Q: The target is TsaE, a tRNA threonylcarbamoyladenosine biosynthesis protein from a Myxococcales bacterium.

Target sequence: MPEVTLDEEGLCASARALGAALRGGEVLLLDGPMGAGKTTFTRALAVGLGVEHPERVRSPSFALCVEHEGPRPLVHIDLFRVDLDDREATSGHAAFEALGLDFDELGGPRRVLVIEWAERWSDPPDDHLAIRIDRVTGAPSVRRLSATSRLPPHPALEAWLASLQETSDGGVSRPQKQAEAREK

Starting minibinder: MRRYRLPDGYILEIVRRANGLWRVRLFSPSGKPPVLALLIPPMPEEEFFERLRRYFREHLPDVPIEGVR

Co-folded model of the target and the binder:
């Protein structure tokens, strides 16, 4: 599984590079404990996507869904506060319909969906990118970023996944420069 | 649908859908598409507006909606 240990700027640089690599239609399942950096990652991703106001990205604690306009719009969904345990047991899009969400309308080929706390979604689409951000015990300024794709990623996404490699020095890595990521 | 004219030419649209969800869209003076769109869980109208004003205060302070009810 691709993974790398990063400080906060490294995490943001990796997220910006991912945003620049995405083409629209991707579904990102973003996981990790509270305070691990999911919102920081998502805000930096929004910069890479070209979202008009990335500074407005935060955990949508009040909203189920926040849509952010740009050339590849970001749809940010947070399942943390949704009680899915008491709903009728259906999978995939039906779970979203039980919440009053139309998954096909929210997504689509021009948009990027970021879904936080997605482990509460019992049957996510097969073509998702799963991203996890963990804290590192004893290293409060450091995070572990890992990702995997269920289906073969397109070339730019494959290159981003390959960039999640520890350096041979076995510590905190620096991601590639943002300009190089934009070229891909 | 409720539409509010805001300072600097912004338009705020609020719809309570039949399923109880609140849809909020903010349009810049240039018009469509909306620059922000929210889907918010069902809640009483008074609570919705209080929380929406707090959301804008915290995240869009350049677009104040304190008078929106």
């Amino acid at each position: 599984m691709p993974e790398v240990t990063l400080d906060e700027e490294g995490l943001c640089a990796s997220a910006r590079a991912l945003g620049a690599a995405l083409r629209g239609g991707e579904v990102l399942l973003l996981d990790g404990p509270m305070g691990a950096g999911k919102t920081t990652f998502t805000r930096a991703l929004a910069v890479g996507l070209g979202v008009e106001h990335p500074e407005r990205v935060r955990s949508p604690s009040f909203a189920l869904c926040v849509e952010h306009e740009g050339p590849r719009p970001l749809v940010h969904i947070d399942l943390f506060r949704v009680d899915l345990d008491d709903r009728e047991a259906t999978s995939g899009h039906a779970a979203f319909e039980a919440l009053g969400l139309d998954f096909d309308e929210l997504g689509g080929p021009r948009r990027v969906l970021v879904i936080e706390w997605a482990e509460r979604w019992s049957d996510p689409p097969d073509d998702h990118l799963a991203i996890r951000i963990d804290r590192v015990t004893g290293a409060p300024s450091v995070r572990r970023l890992s990702a995997t794709s269920r289906l073969p990623p397109h070339p730019a996404l494959e290159a981003w996944l390959a960039s999640l490699q520890e350096t041979s020095d076995g510590g905190v890595s620096r991601p590639q420069k943002q300009a190089e990521a934009r070229e891909k | 649908m409720r539409r509010y004219r805001l300072p600097d030419g912004y338009i705020l649209e609020i719809v309570r859908r039949a399923n109880g969800l609140w849809r909020v869209r903010l349009f810049s003076p240039s018009g469509k598409p909306p620059v922000l769109a929210l889907l918010i869980p069902p809640m009483p109208e008074e609570e919705f507006f209080e929380r929406l004003r707090r959301y804008f205060r915290e995240h869009l302070p350049d677009v104040p909606i304190e008078g929106v009810r």

A: However plausible they look, all the structures and binding effects here are computed, not measured.

Q: The first step mutates binder Leu38 to Asn and Glu58 to Val. Leu38 packs on target Val66, while Glu58 grazes target Arg58. Is this favourable for binding?

A: No, it is predicted to be unfavourable, and no reliable pose emerges. Polar Asn may suit Val66 poorly, though either mutation could be responsible.

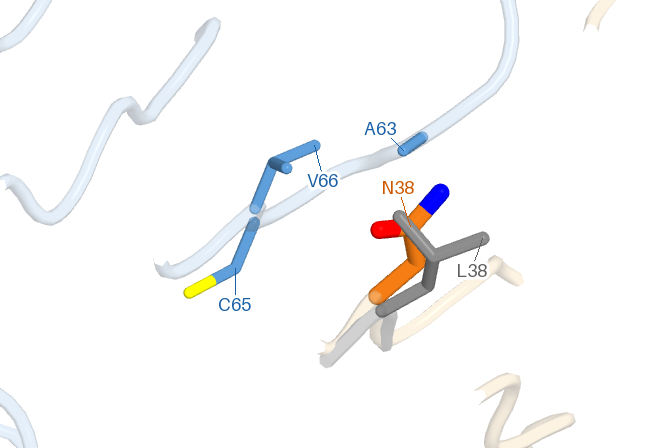
Leu38 to Asn near target Ala63, Cys65 and Val66, with the old side chain gray, the new one orange and target residues blue. Only one of the repeated predictions is pictured each time, with dashes for its possible hydrogen bonds; only those that persist from model to model count as bonds in the text.

Q: Next come Leu39 to Val, Pro41 to Met and His59 to Tyr. Leu39 pairs its backbone with target Leu64 and Cys65 and touches Leu101. Pro41 rests on target Ala63 and Leu64, and His59 hydrogen-bonds to target Arg58. What's the effect?

A: Neutral, as modelled, so the starting design stays the incumbent. Val39 keeps the pairing, Met41 retains Leu64, and Tyr59 holds target Arg58 while reaching Arg56. Binder Leu21 leaves target Gly100, so gains and losses may cancel.

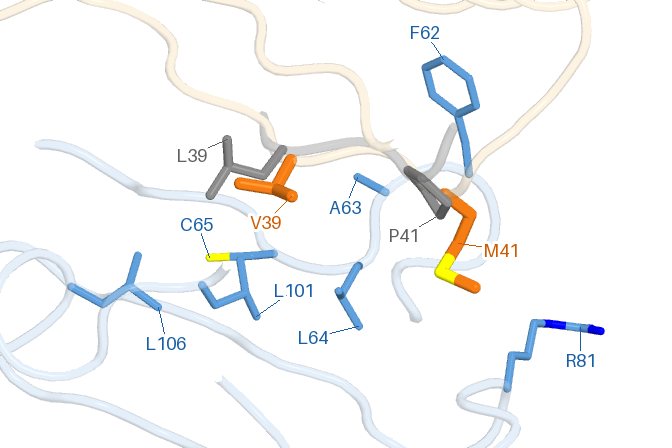
Leu39 to Val and Pro41 to Met beside target residues Phe62 to Cys65 and Leu101.

Q: Binder helix residues Phe48 and Arg51 both pack on target Phe62. Is mutating both to Tyr enhancing, neutral or detrimental?

A: Detrimental to predicted affinity. The pose changes, with Tyr51 still on Phe62 but Tyr48 making no lasting contact. The new rings or their hydroxyls may fit awkwardly there.

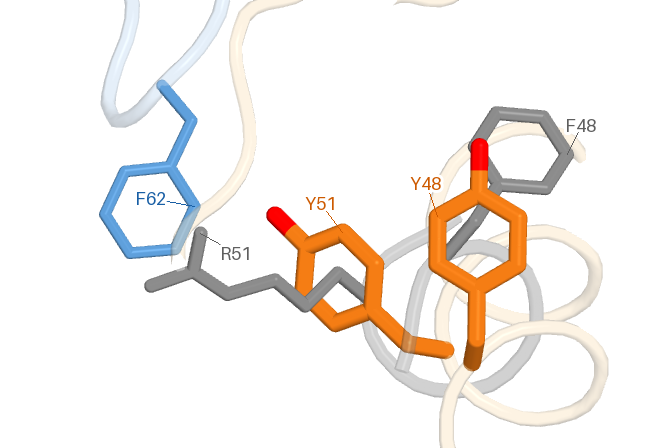
Phe48 to Tyr and Arg51 to Tyr around target Phe62.

Q: Do Leu36 to Thr and Tyr55 to Ile help? Leu36, on the binding strand, brushes target Val66 and Glu67, and helical Tyr55 lies against target Phe62.

A: No, the prediction is worse, with no dependable pose. Losing an aromatic partner for Phe62 is a possible cause, but Thr36 also removes hydrophobic surface.

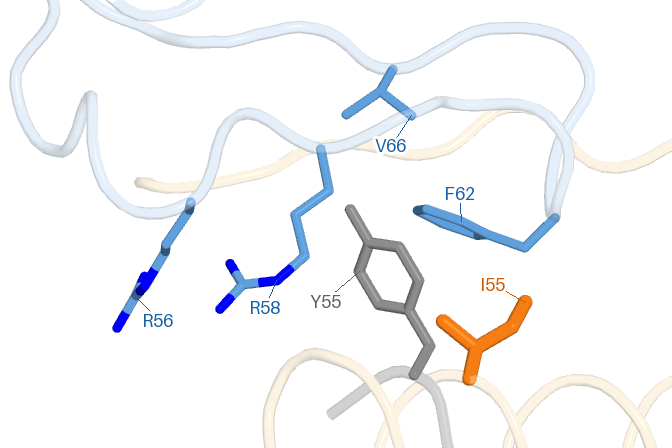
Tyr55 to Ile near target Arg56, Arg58, Phe62 and Val66.

Q: In the binder's loops, Pro34 skims target Glu69 and Pro64 has no steady contact. What's the effect of Pro34 to Arg with Pro64 to Asp?

A: Negative, by prediction. The pose shifts, and Arg34 only grazes target Glu67 and Glu69. Binder Arg25 gains a salt bridge to target Glu105, but binder Ala37 loses its backbone bond to Glu67. Removing prolines may loosen loops that position the strand.

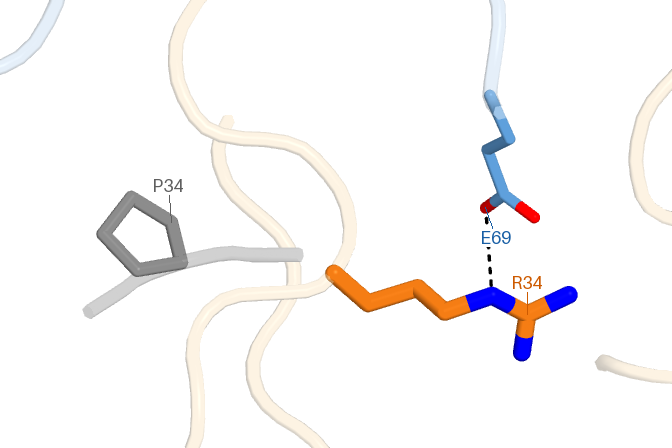
Pro34 to Arg near target Glu69, with the old binder laid onto the new pose.

Q: How would you classify Leu21 to Ile, Leu36 to Arg and His59 to Glu? Leu21 packs on target Gly100, Leu36 brushes target Val66 and Glu67, and His59 bonds to target Arg58.

A: Detrimental in the prediction, which settles on no trustworthy pose. The new charges look complementary to Glu67 and Arg58, but without a pose the cause is unclear.

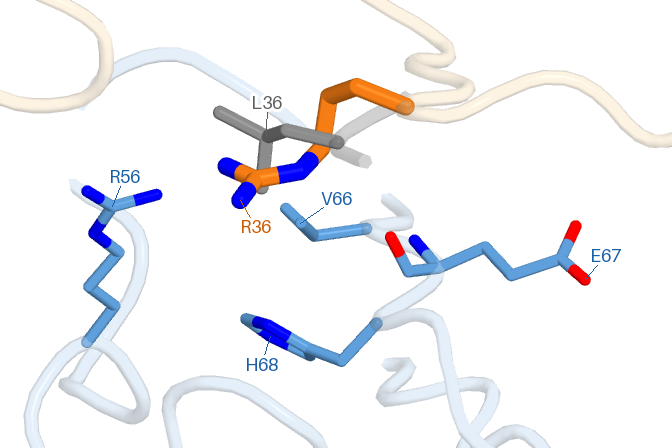
Leu36 to Arg near target Arg56, Val66, Glu67 and His68.

Q: Are Leu36 to Phe, Pro41 to Ser and Leu52 to Ile favourable? Leu36 lightly touches target Val66 and Glu67, Pro41 covers target Ala63 and Leu64, and Leu52 meets target Phe62.

A: No, computed binding is worse. Phe36 packs on target Arg56 and Val66, but Ser41 and Ile52 make only glancing contacts, and binder Phe48 leaves Phe62. Together these losses may outweigh the gain.

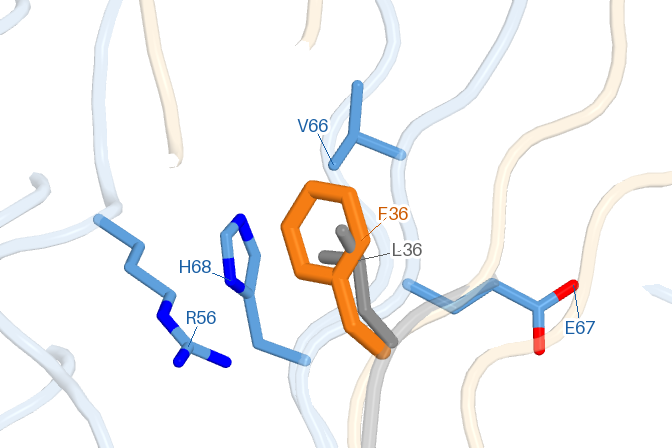
Leu36 to Phe near target Arg56, Val66, Glu67 and His68.

Q: What about Asp8 to Ala, Leu39 to His and Ile40 to Val? Asp8 has no steady contact. Leu39 pairs with the target's strand and touches its Leu101, while Ile40 packs on target Phe62 and Ala63.

A: The predicted effect is positive, making this the incumbent. His39 keeps those contacts, packs on target Cys65 and Glu67, and hydrogen-bonds to Glu67. Val40 packs like Ile, and Ala8 stays clear. Binder Val35 now pairs with target Glu69, and binder Leu36 settles on Val66. A ring that both packs and bonds plausibly helps, though His39 isn't tested alone.

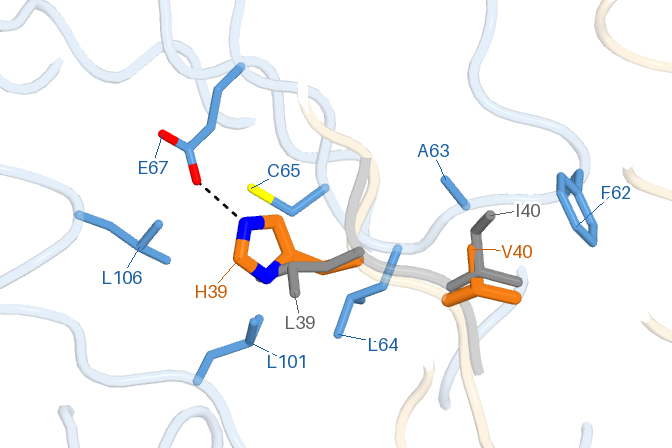
Leu39 to His and Ile40 to Val beside target residues Phe62 to Cys65, Glu67 and Leu101.

Q: Binder Pro33 packs on target Glu69, and Leu52 on target Phe62. Where do Pro33 to Glu and Leu52 to Thr fall?

A: They are predicted to be enhancing, and both carry forward. Each contact actually fades and binder Phe48 leaves Phe62, while binder Asn19 gains a hydrogen bond to the backbone of target Gly100. The contacts don't fully explain the gain.

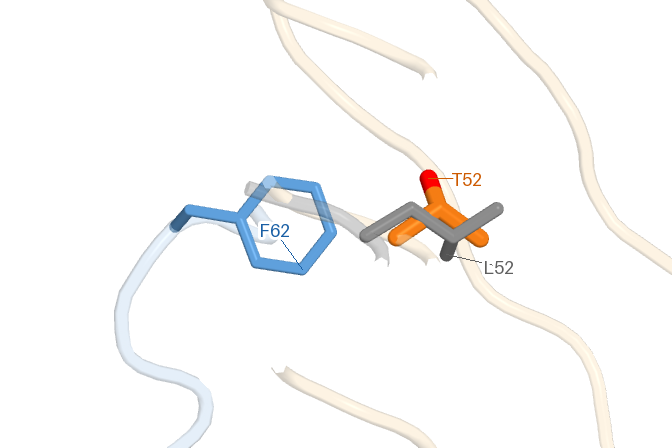
Leu52 to Thr beside target Phe62.

Q: Is Leu21 to Ile with Leu38 to Tyr favourable? These leucines rest on target Gly100 and Val66, respectively.

A: No, predicted binding is far worse. Ile21 moves to target Leu99, and Tyr38 spreads over target Phe62, Ala63 and Val66. The binder loses Asn19's bond to Gly100, Val35's pairing and Leu36's packing, suggesting that the bulky ring or branched Ile disturbs the fit.

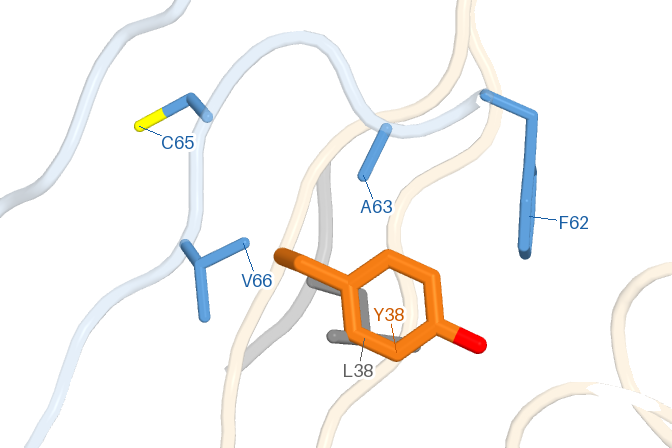
Leu38 to Tyr near target Phe62, Ala63, Cys65 and Val66.

Q: Binder Ala37 pairs with and packs on target Glu67, and His59 now just leans on target Arg58. What's the effect of Ala37 to Tyr and His59 to Trp?

A: Strongly negative in the model. Tyr37 gains no new partner, and Trp59 switches to target Arg56. Binder Leu60 and Asp62 lose their packing and salt bridge with that arginine, perhaps crowded out by Trp.

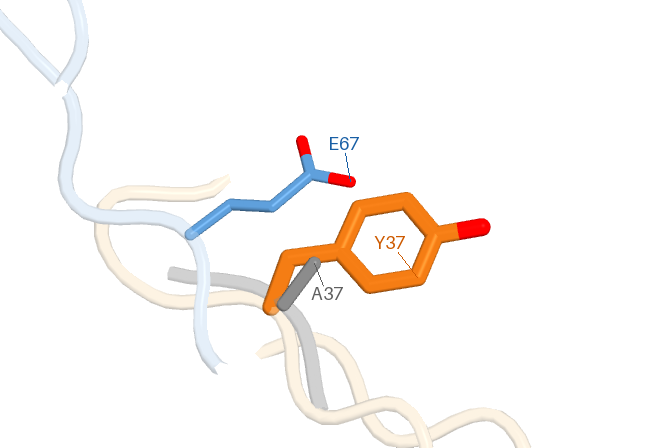
Ala37 to Tyr beside target Glu67.

Q: How do Asn19 to Asp and Val40 to Ile rate? Asn19 bonds to target Gly100, and Val40 packs on target Phe62 and Ala63.

A: Neutral for predicted affinity, so the incumbent stays. Asp19 lacks Asn's hydrogen-bond donor and loses the bond, but binder Arg17 takes it over, possibly compensating. Ile40 packs like Val, although binder His39 loses a contact with target Leu106.

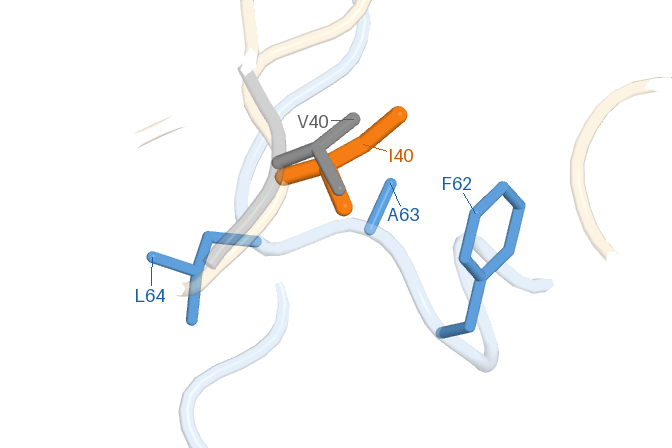
Val40 to Ile near target Phe62, Ala63 and Leu64.

Q: Do Pro41 to Glu and Arg51 to Tyr help? Pro41 sits on target Leu64, and Arg51 on target Phe62.

A: No, they are predicted to hurt. Glu41 gains a backbone bond to Phe62 and a salt bridge to target Arg81, and Tyr51 bonds to the backbone of target Ala63. However, binder Tyr55 leaves Phe62. The polar gains may not repay that loss and the cost of shedding water.

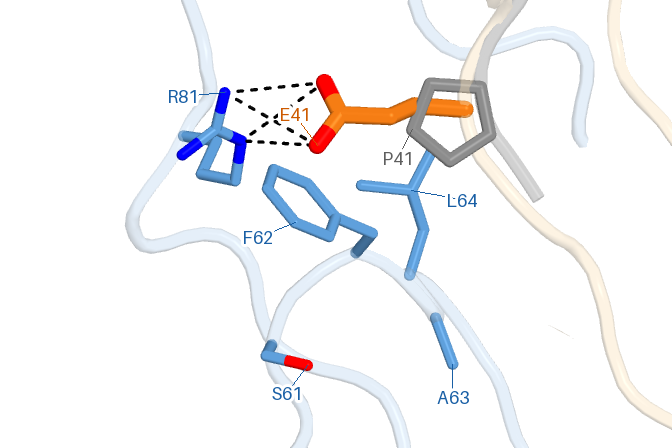
Pro41 to Glu near target residues Ser61 to Leu64 and Arg81.

Q: And the effect of Leu38 to Tyr with Val40 to Ser? Leu38 covers target Val66, and Val40 covers target Phe62 and Ala63.

A: Strongly negative, as computed, with no credible pose. Enlarging one side chain while making the other small and polar probably spoils this hydrophobic face of the strand.

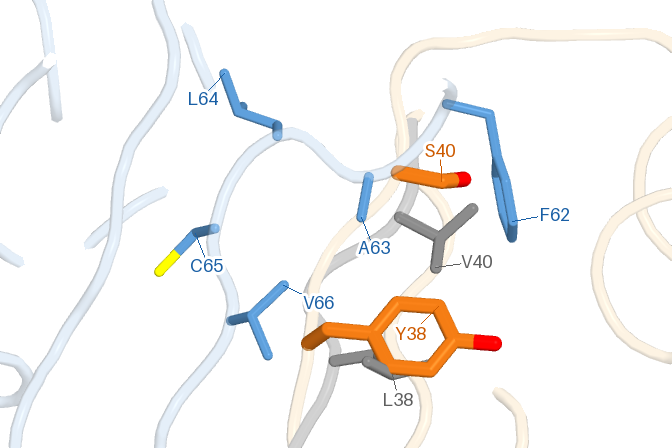
Leu38 to Tyr and Val40 to Ser beside target residues Phe62 to Val66.

Q: How would you classify Ser30 to Gly and Val35 to Ser? Ser30 is in a loop without steady contact, and Val35 pairs its backbone with target Glu69.

A: Enhancing, by prediction, giving a new incumbent. Ser35 keeps the pairing and Gly30 stays clear, so the contacts offer no explanation. Gly may ease the loop, or Ser may suit the charged surroundings.

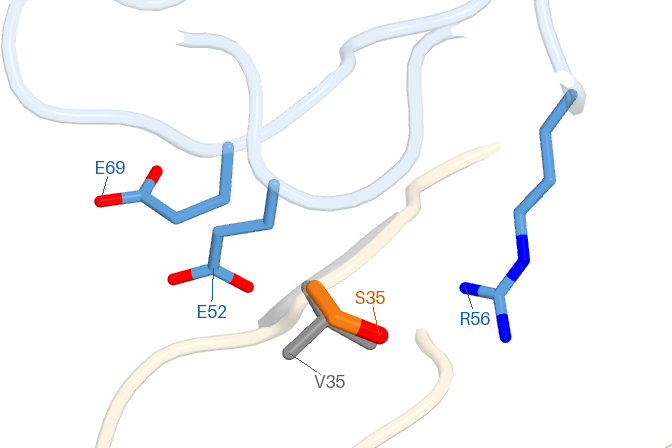
Val35 to Ser near target Glu52, Arg56 and Glu69.

Q: Are His39 to Leu and Leu60 to His favourable? His39 packs on target Cys65, Glu67, Leu101 and Leu106 and bonds to Glu67. Leu60 rests on target Arg56.

A: No, expected binding falls sharply. Leu39 keeps only the backbone pairing and Cys65 packing, while His60 still touches Arg56. Losing His39's contacts is the likelier cause, though His60 may contribute.

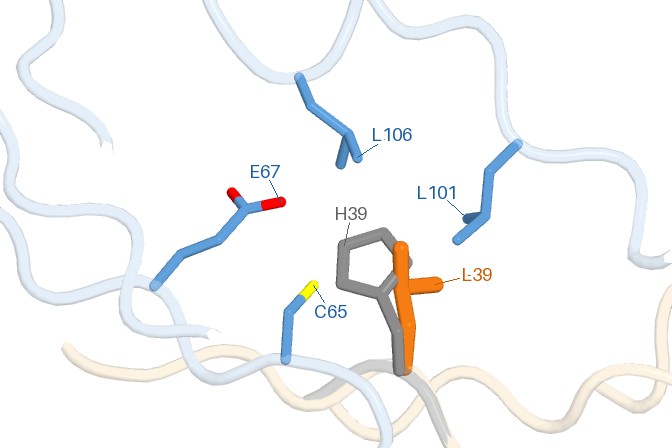
His39 to Leu near target Cys65, Glu67, Leu101 and Leu106.

Q: What's the effect of Leu21 to Val with Leu38 to Tyr? The leucines still pack on target Gly100 and Val66.

A: Strongly negative in the prediction. Val21 moves to target Leu99, and Tyr38 again spans target Phe62, Ala63 and Val66. Binder His39 loses its Glu67 bond and its packing there and on Cys65. Every design with Tyr38 fares far worse, which suggests crowding, although that mutation never appears alone.

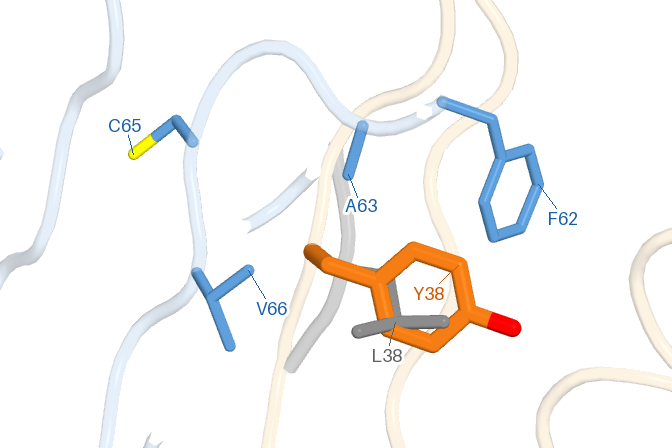
Leu38 to Tyr beside target Phe62, Ala63, Cys65 and Val66.

Q: Which design is best overall?

A: The one combining Asp8 to Ala, Ser30 to Gly, Pro33 to Glu, Val35 to Ser, Leu39 to His, Ile40 to Val and Leu52 to Thr. It is predicted to bind far better than the start, with a confidently modelled interface.

Final sequence: MRRYRLPAGYILEIVRRANGLWRVRLFSPGGKEPSLALHVPPMPEEEFFERTRRYFREHLPDVPIEGVR

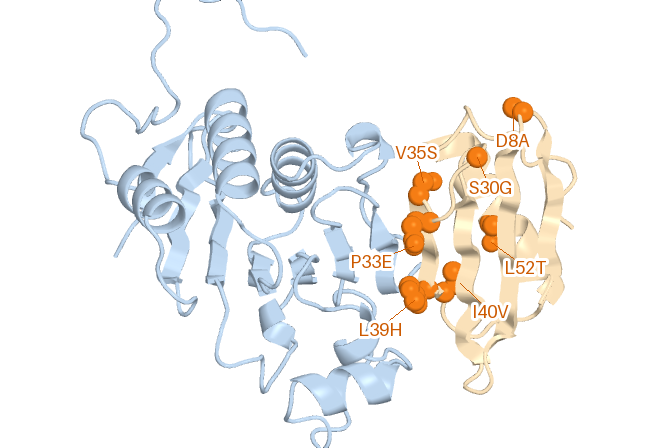
The whole final complex, with the target pale blue, the binder pale orange and side chains that differ from the start as orange spheres.

Q: What does this target want from a binder?

A: The predictions favour a strand whose backbone, at binder positions 35, 37 and 39, pairs with the target from Leu64 to Glu69. They favour His39 for packing and bonding to target Glu67, Leu36 and Leu38 against target Val66, a small Ala37, and Val or Ile at 40.

Binder Met43, Arg51 and Tyr55 help cover target Phe62, while position 52 can be as small as Thr. At the edges, the preferred design has Leu21 and a hydrogen-bond donor at target Gly100, Arg17 opposite target Glu105, His59 on target Arg58, and Leu60 and Asp62 at target Arg56.

Since every step combines mutations, the warnings are inferences. The predictions argue against Tyr or Asn at 38, Ile or Val at 21, Tyr at 51, Ser at 40, and bulky rings at 37 and 59 together. Extra contacts tend not to pay when they disrupt the strand pairing or its neighbours.